User: The target is a bacterial peptidase A2 domain-containing protein.

Target sequence: MFWVRFDPTRPDVRFWARLLSLRGIVWCEMVLDTGSSRTVLDERLLARAGYDLIASPKVTVTTASGRMEAKIVTVRQISALGISADDFPVLAMPLSQPLGIDGLLGLDFLRLRNLFCNFEKGILLTLPFSRNLTHRFALSAQIFAAL

Starting minibinder: MIELTDDERDAFEVYVEFMRQNGIDLSREELLELFLSPGLFKIDDEGRLRPFTPEEAEEYADAFEEFRRR

Predicted complex (target, then binder):
Amino acid sequence: MFWVRFDPTRPDVRFWARLLSLRGIVWCEMVLDTGSSRTVLDERLLARAGYDLIASPKVTVTTASGRMEAKIVTVRQISALGISADDFPVLAMPLSQPLGIDGLLGLDFLRLRNLFCNFEKGILLTLPFSRNLTHRFALSAQIFAAL
Amino acid sequence: MIELTDDERDAFEVYVEFMRQNGIDLSREELLELFLSPGLFKIDDEGRLRPFTPEEAEEYADAFEEFRRR
């Protein structure tokens, strides 16, 4: 079972993700963003971590403020909410500084596990898909299948 | 006897209530065993999830504790 504590009084749900960069480990403060199809990291953070944004492919994305250009950066490893993904493509974009957010964890990453968010206690639970459990946890597979 | 931190206890009570609301009729001891089972997974080359090895889990936990102290 993987879970995180969050502050349920904030206007967003935040947690730490681990970025294994070309220059070591960087801890990123991420916002849970089920409204985004793609995971985003701040482009300055990625540049400081050693990723070459100039050589990175460009894409056009649609945001609440309009159409913007972003870079696609394949990070060596990103780990969040109990999942570690190697060679994971993220969008590199400038992020607004007032909140100090390093990134948005989008549906491309979030859909890899079931999530349960409890705002009363500020607990975000992650539940593996039943098909991903080992035999020694067969009871857990039956429970997850029933959900 | 397993001792939970305050944060672990809150998370476990959230888990217990969620399971009961979804009609899962397991003992508190069985739910604790499930709650304490490995929860960190890595995507393999075929796109499937595998649990962290004990070494990977320890490395992750150590790195997070070091980060938190700063």

The structures and effects discussed here are a model's predictions, plausible but untested by experiment.

Describe the change in predicted affinity from Ala11Asp + Phe41His + Pro51His in the binder. Ala11 rests on target Trp3 and Ile123, and Pro51 has no steady contact. Phe41 lies against target Arg113 and Pro128, with backbone hydrogen bonds to Gly82 and Ser84.

Model: Predicted affinity falls sharply, and no reliable bound pose emerges. A charge against hydrophobic Trp3 and Ile123 could be costly, as could a more polar ring at 41, but their effects cannot be separated.

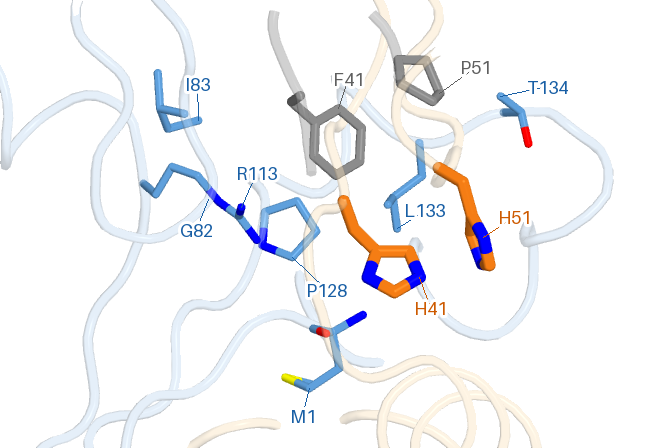
Phe41His and Pro51His overlaid on the parent pose near target Arg113, Pro128 and Thr134, with old side chains gray, new ones orange and target residues blue. The close-ups each come from a single predicted structure, whose polar contacts are dashed; the text goes by what most predictions agree on, which may be fewer bonds.

User: In what direction, if any, would Asp7Phe + Ala11Leu + Gly39Tyr move predicted binding? Asp7 touches target Trp3 and forms a salt bridge with Arg5, Ala11 meets Trp3 and Ile123, and Gly39's backbone hydrogen-bonds to Arg113.

Model: Steeply downward, leaving the binder's placement uncertain. Phenylalanine cannot keep the salt bridge, and leucine may crowd the space alanine fills, though any of the three could be responsible.

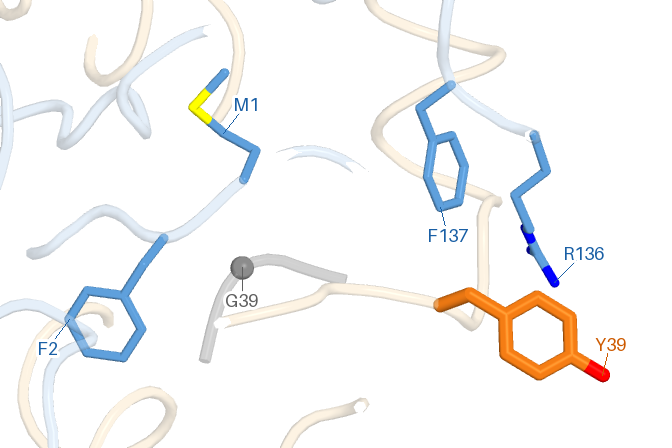
Gly39Tyr overlaid on the parent pose near target Met1, Phe2 and Phe137.

User: Assess whether Asp7Glu + Phe35Leu + Phe41His damages modelled binding. Asp7 pairs with target Arg5, Phe35 covers Met1 and Trp3, and Phe41 meets Arg113 and Pro128.

Model: It does; modelled binding suffers badly, with no dependable pose. The charge at 7 survives, so the loss of the two phenyl rings is a reasonable suspect.

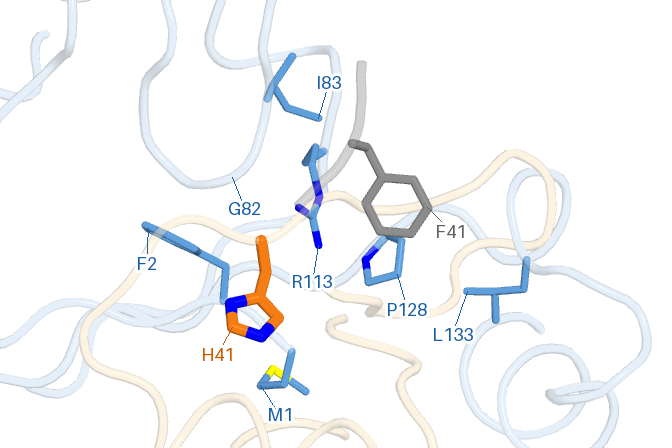
Phe41His overlaid on the parent pose near target Arg113 and Pro128.

User: Does Met19Gln improve predicted affinity? Met19, in the binder's first helix, has no consistent target contact.

Model: No, predicted affinity drops greatly and the pose becomes unreliable. The contacts don't explain this; perhaps methionine supports the binder's own fold.

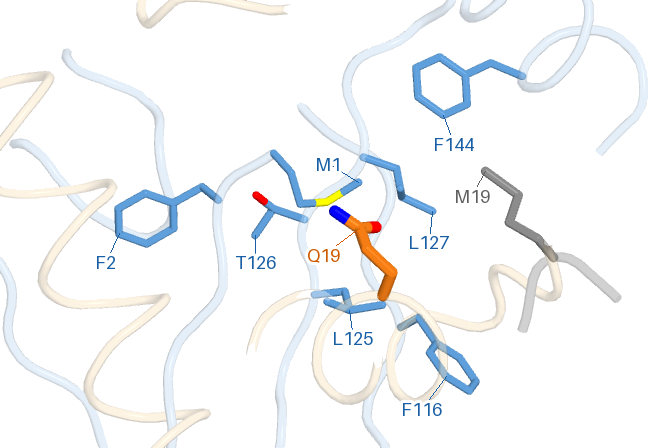
Met19Gln overlaid on the parent pose near target Phe116, Leu127 and Phe144.

User: Characterise the predicted outcome of Ile24Leu + Leu26Ile + Lys42Leu. Loop residues Ile24 and Leu26 lack steady contacts, while Lys42 forms a salt bridge with target Asp86.

Model: Severely impaired binding is predicted, without a trustworthy pose. Leucine cannot form that bridge, but the altered branching in the loop could matter as much.

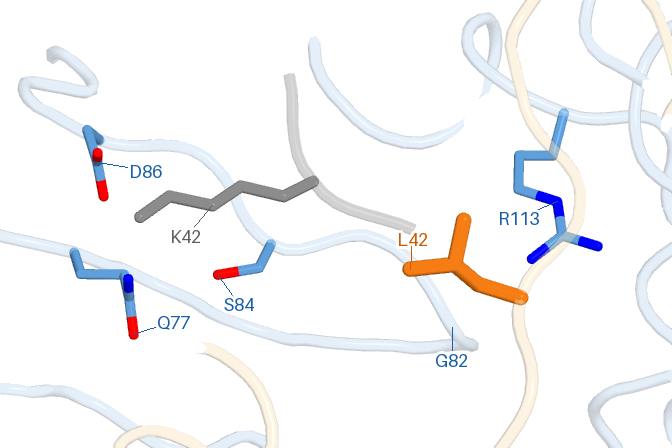
Lys42Leu overlaid on the parent pose near target Ser84 and Asp86.

User: Tell me what Leu49Ser + Tyr60Val + Ala63Lys does to predicted affinity. Leu49, in the second strand, touches target Ile83. In the third helix, Tyr60 lies on target Arg18 and Trp27, and Ala63 grazes Ile25 and Trp27.

Model: It lowers predicted affinity greatly, and the docking is uncertain. Serine and valine offer less packing surface, and lysine may be repelled by target Arg18.

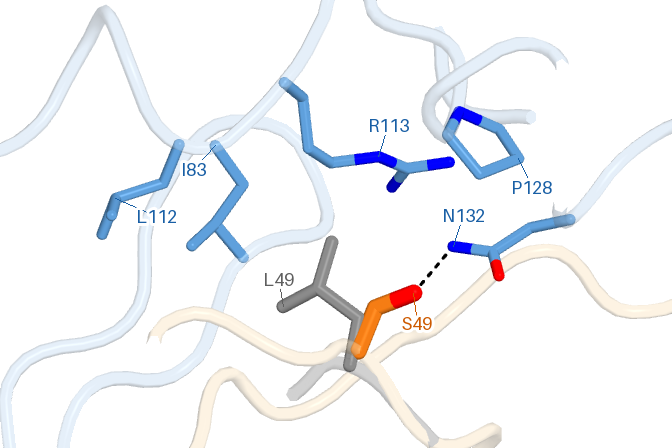
Leu49Ser near target Ile83 and Leu112.

User: How does predicted affinity change with Glu8Tyr + Phe64Tyr + Phe67Val? Glu8 leans on target Trp3, and both phenylalanines on Trp16 and Trp27.

Model: It falls a long way, with no convincing complex. Valine may be too short to cover the tryptophans, although either new tyrosine could also interfere.

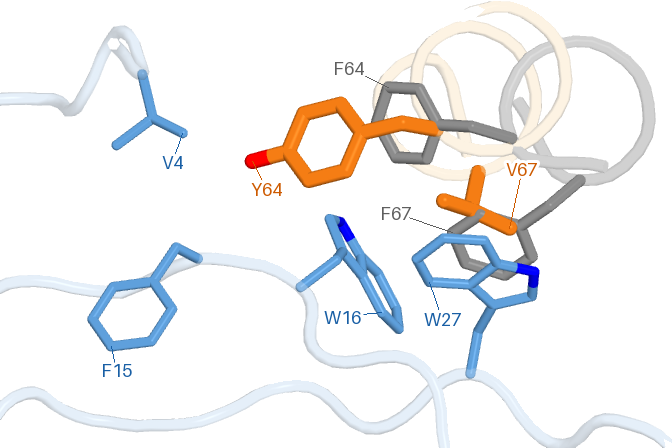
Phe64Tyr and Phe67Val near target Trp16 and Trp27.

User: Which way would Phe67Met alone move predicted binding, given that ring's contact with target Trp16 and Trp27?

Model: Downward. Methionine still reaches both tryptophans, but binder Val14 loses target Phe116. A flexible chain may pack less well than a ring in this setting.

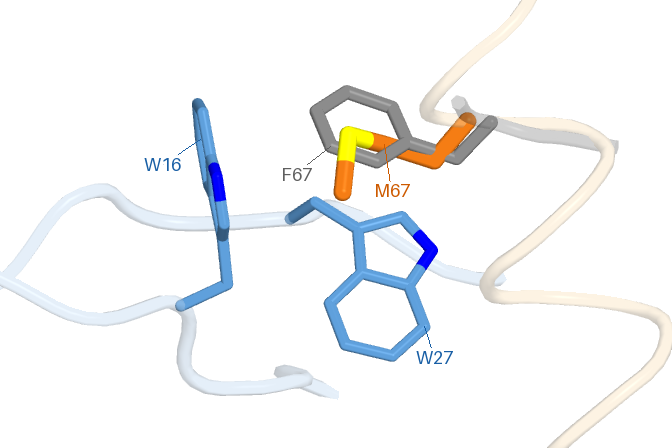
Phe67Met beside target Trp16 and Trp27.

User: Does Tyr60Phe damage modelled binding? Tyr60 sits against target Arg18 and Trp27.

Model: It does, severely, and no clear pose remains. Only the hydroxyl is removed, which suggests a polar role that the parent's contacts don't reveal.

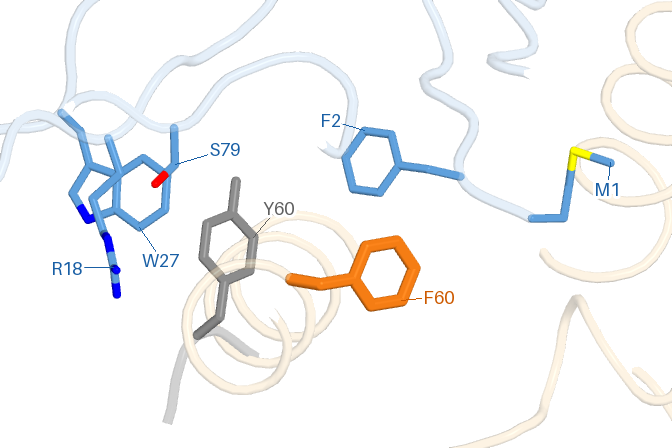
Tyr60Phe overlaid on the parent pose near target Arg18, Trp27 and Ser79.

User: Would Asp10Ile + Glu30Gln + Leu49Ile improve predicted affinity? Asp10 forms a salt bridge with target Arg5, Glu30 has no steady partner, and Leu49 touches target Ile83.

Model: No, predicted affinity drops steeply and the pose is in doubt. Removing an acid beside Arg5 is a plausible cause, though it is not isolated.

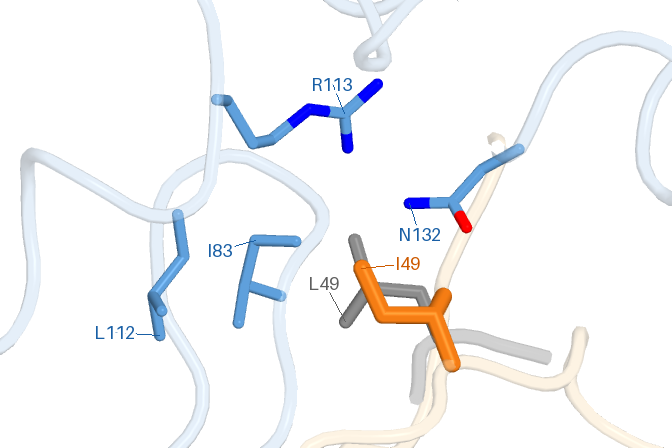
Leu49Ile near target Ile83 and Leu112.

User: Characterise the predicted outcome of Glu8Val, where the glutamate lies against target Trp3.

Model: Greatly impaired binding is expected, with no reliable placement. Glutamate may suit this position through its flexible reach and its preference for helices, both of which valine lacks.

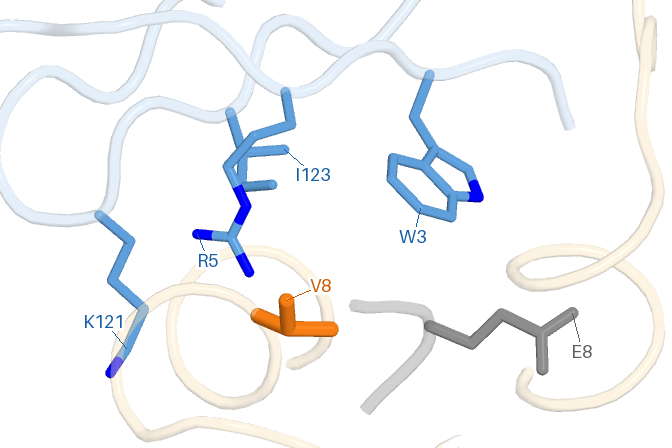
Glu8Val overlaid on the parent pose near target Trp3 and Arg5.

User: Tell me what Leu40Glu does to predicted affinity. This loop leucine touches target Phe2 and Gly82.

Model: It leaves predicted affinity about the same. Glutamate keeps Phe2 but loses Gly82. Binder Glu59 gains a salt bridge with target Arg18 and binder Tyr60 reaches target Ser79, perhaps compensating. The mutation is not kept, so the parent sequence is still the starting design.

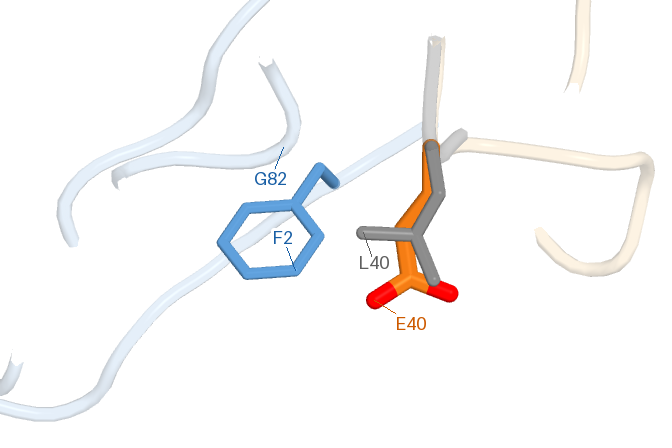
Leu40Glu beside target Phe2 and Gly82.

User: Describe the change in predicted affinity from Asp10Tyr + Ala11Arg + Phe67Ile. Asp10 pairs with target Arg5, Ala11 meets Trp3 and Ile123, and Phe67 covers Trp16 and Trp27.

Model: Predicted affinity falls heavily, and the complex is poorly defined. Removing an acid and adding a bulky positive residue near target Arg5 is probably unfavorable, and the change at 67 may contribute.

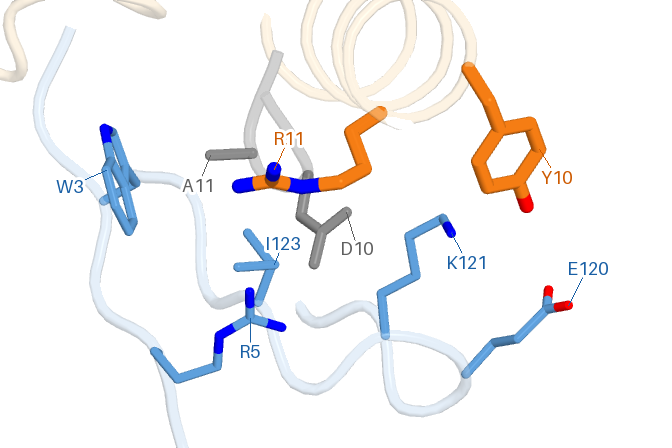
Asp10Tyr and Ala11Arg overlaid on the parent pose near target Trp3, Arg5 and Ile123.

User: In what direction would Ala63Ile move predicted binding? The alanine only brushes target Ile25 and Trp27.

Model: Downward. Isoleucine meets target Arg18 and the pose shifts. Binder Leu49, Phe64 and Glu66 gain contacts, but Tyr60 loses target Arg18 and Trp27, and Gly39 loses its hydrogen bond to target Arg113. The extra bulk seems to displace the helix.

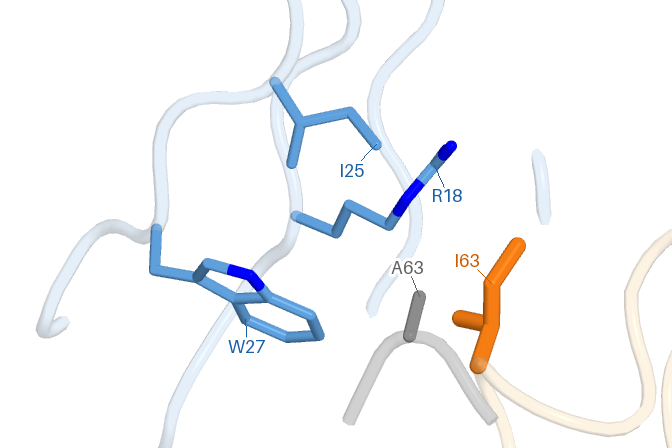
Ala63Ile near target Arg18, Ile25 and Trp27.

User: Assess whether Phe18Ile damages modelled binding. Phe18, in the first helix, rests on target Phe116 and Leu127.

Model: It doesn't; modelled binding improves, and this mutant becomes the parent sequence. Isoleucine keeps Phe116 but not Leu127, and binder Val14 also loses Phe116. Those losses don't explain the gain, though a smaller hydrophobic residue may let the helix settle better.

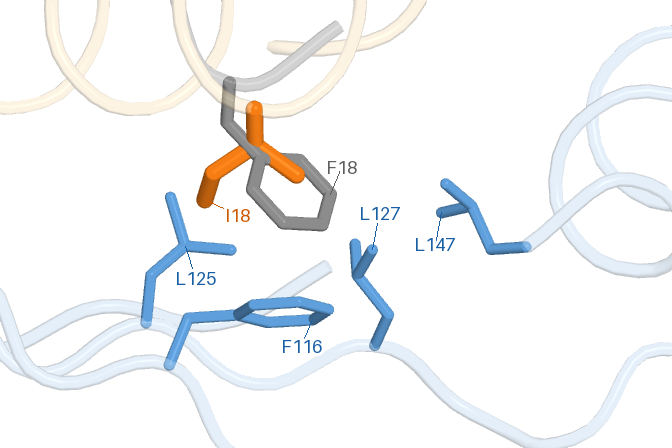
Phe18Ile near target Phe116 and Leu127.

User: Does Ile43Leu + Phe52Met + Phe67Met improve predicted affinity? Ile43, in the first strand, touches target Ala85 and Leu112 and shares a backbone hydrogen bond with Ser84. Phe52 touches Ser84, and Phe67 the Trp16 and Trp27 pair.

Model: Yes, predicted affinity improves, and all three join the parent sequence. Leu43 keeps those contacts and adds target Phe88, while both methionines keep their predecessors' partners. Binder Lys42 gains target Ser84, Leu49 gains Leu112, and Tyr60 trades Arg18 and Trp27 for Phe2. Leucine may fill its hydrophobic site better, but no single mutation can be credited, and Phe67Met alone was unfavorable in the starting design.

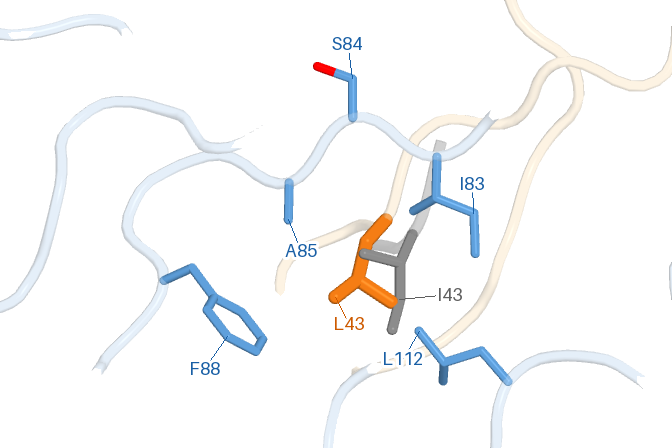
Ile43Leu near target Ala85, Phe88 and Leu112.

User: Characterise the predicted outcome of Lys42Ser. The lysine now touches target Ser84 as well as pairing with Asp86.

Model: Essentially unchanged binding is predicted, and the parent sequence stays. Serine gives up the salt bridge and only grazes Ser84. Binder Leu43 gains a backbone hydrogen bond with target Asp86, while Leu49 loses target Leu112 and Arg113. The bridge appears dispensable here, possibly offset by longer strand pairing.

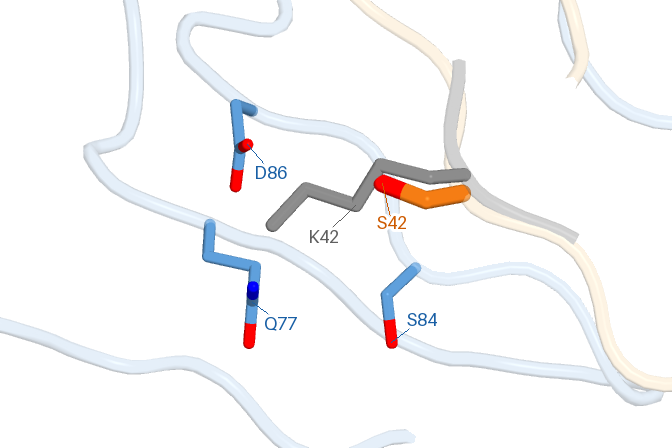
Lys42Ser near target Ser84 and Asp86.

User: Tell me what Tyr15Phe + Leu26Trp + Gly39Phe does to predicted affinity. Tyr15 lies on target Met1, Leu125 and Leu127, and Leu26 now touches Ile143. Gly39 just skims Met1, Phe2, Gly82 and Arg113.

Model: It raises predicted affinity, giving a new parent sequence. Phe15 keeps Met1 and Leu127, and Trp26 keeps Ile143. Phe39 nestles among target Met1, Pro128, Leu133, Phe137, Ser140 and Phe144, its backbone hydrogen-bonded to Arg113. Binder Ser37 and Leu43 gain backbone bonds to target Met1 and Asp86, though Leu49 loses Ile83 and Leu112. Filling that largely hydrophobic pocket is a likely contributor, but the mutations act together, and tyrosine at 39 was part of an unfavorable mutant.

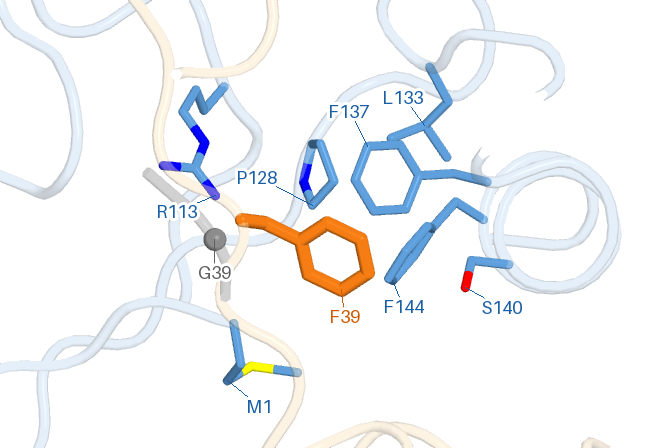
Gly39Phe among target Met1, Pro128, Leu133, Phe137 and Phe144.

User: How does predicted affinity change with Phe39Ala + Phe41Ile + Met67Leu? Phe39 occupies that pocket, Phe41 touches target Arg113, Pro128 and now Asn132, and Met67 lies on Trp16 and Trp27.

Model: Predicted affinity falls, so the parent sequence stands. Ala39 keeps Pro128 and makes backbone bonds to Met1 and Arg113, but vacates the rest of the pocket. Ile41 preserves the strand pairing yet loses Arg113 and Asn132, and binder Ser37 loses its bond to target Met1. Leu67 adds target Ala17 and Arg18, but the missing rings probably outweigh this and other gains.

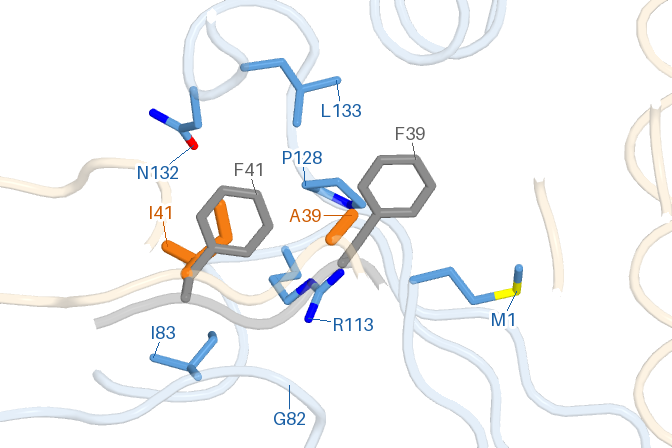
Phe39Ala and Phe41Ile near target Arg113, Pro128 and Leu133.

User: Which design is best overall?

Model: The one carrying Tyr15Phe + Phe18Ile + Leu26Trp + Gly39Phe + Ile43Leu + Phe52Met + Phe67Met. It is predicted to bind far better than the starting design, with a confidently modelled interface.

Final sequence: MIELTDDERDAFEVFVEIMRQNGIDWSREELLELFLSPFLFKLDDEGRLRPMTPEEAEEYADAFEEMRRR

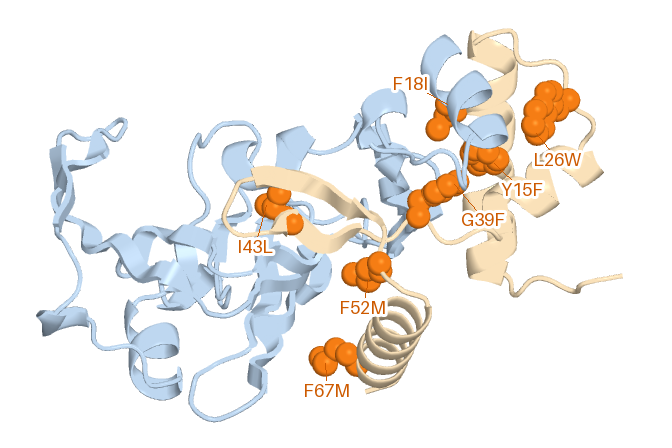
The final complex, with the target pale blue, the binder pale orange and side chains that differ from the start as orange spheres.

User: What does this target want from a binder?

Model: The predictions favor a binder strand whose residues 41 and 43 pair with the target backbone at Gly82, Ser84 and Asp86. Around it they favor phenylalanine at 39 and 41 near target Pro128, and leucine at 43 against Phe88 and Leu112. Positions 40 and 42 tolerate at least some polar replacements.

On the first helix, they favor acids at 7 and 10 facing target Arg5, glutamate at 8 and alanine at 11 against Trp3, and hydrophobic residues at 15 and 18, with isoleucine preferred to phenylalanine at 18. Binder Met19 and Trp26 meet target Leu147 and Ile143, and Phe35 covers Met1 and Trp3.

On the third helix, they favor tyrosine at 60, which in the final design hydrogen-bonds to the backbone of target Gly82, a small residue at 63, and sizeable hydrophobic residues at 64 and 67 against target Trp27.

The clearest things to avoid are valine at 8, glutamine at 19, phenylalanine at 60 and isoleucine at 63, each unfavorable alone in the starting design. Charge or bulk at 11, loss of the acids facing Arg5, and replacement of Phe39 or Phe41 also look risky, though that evidence comes only from combined mutations.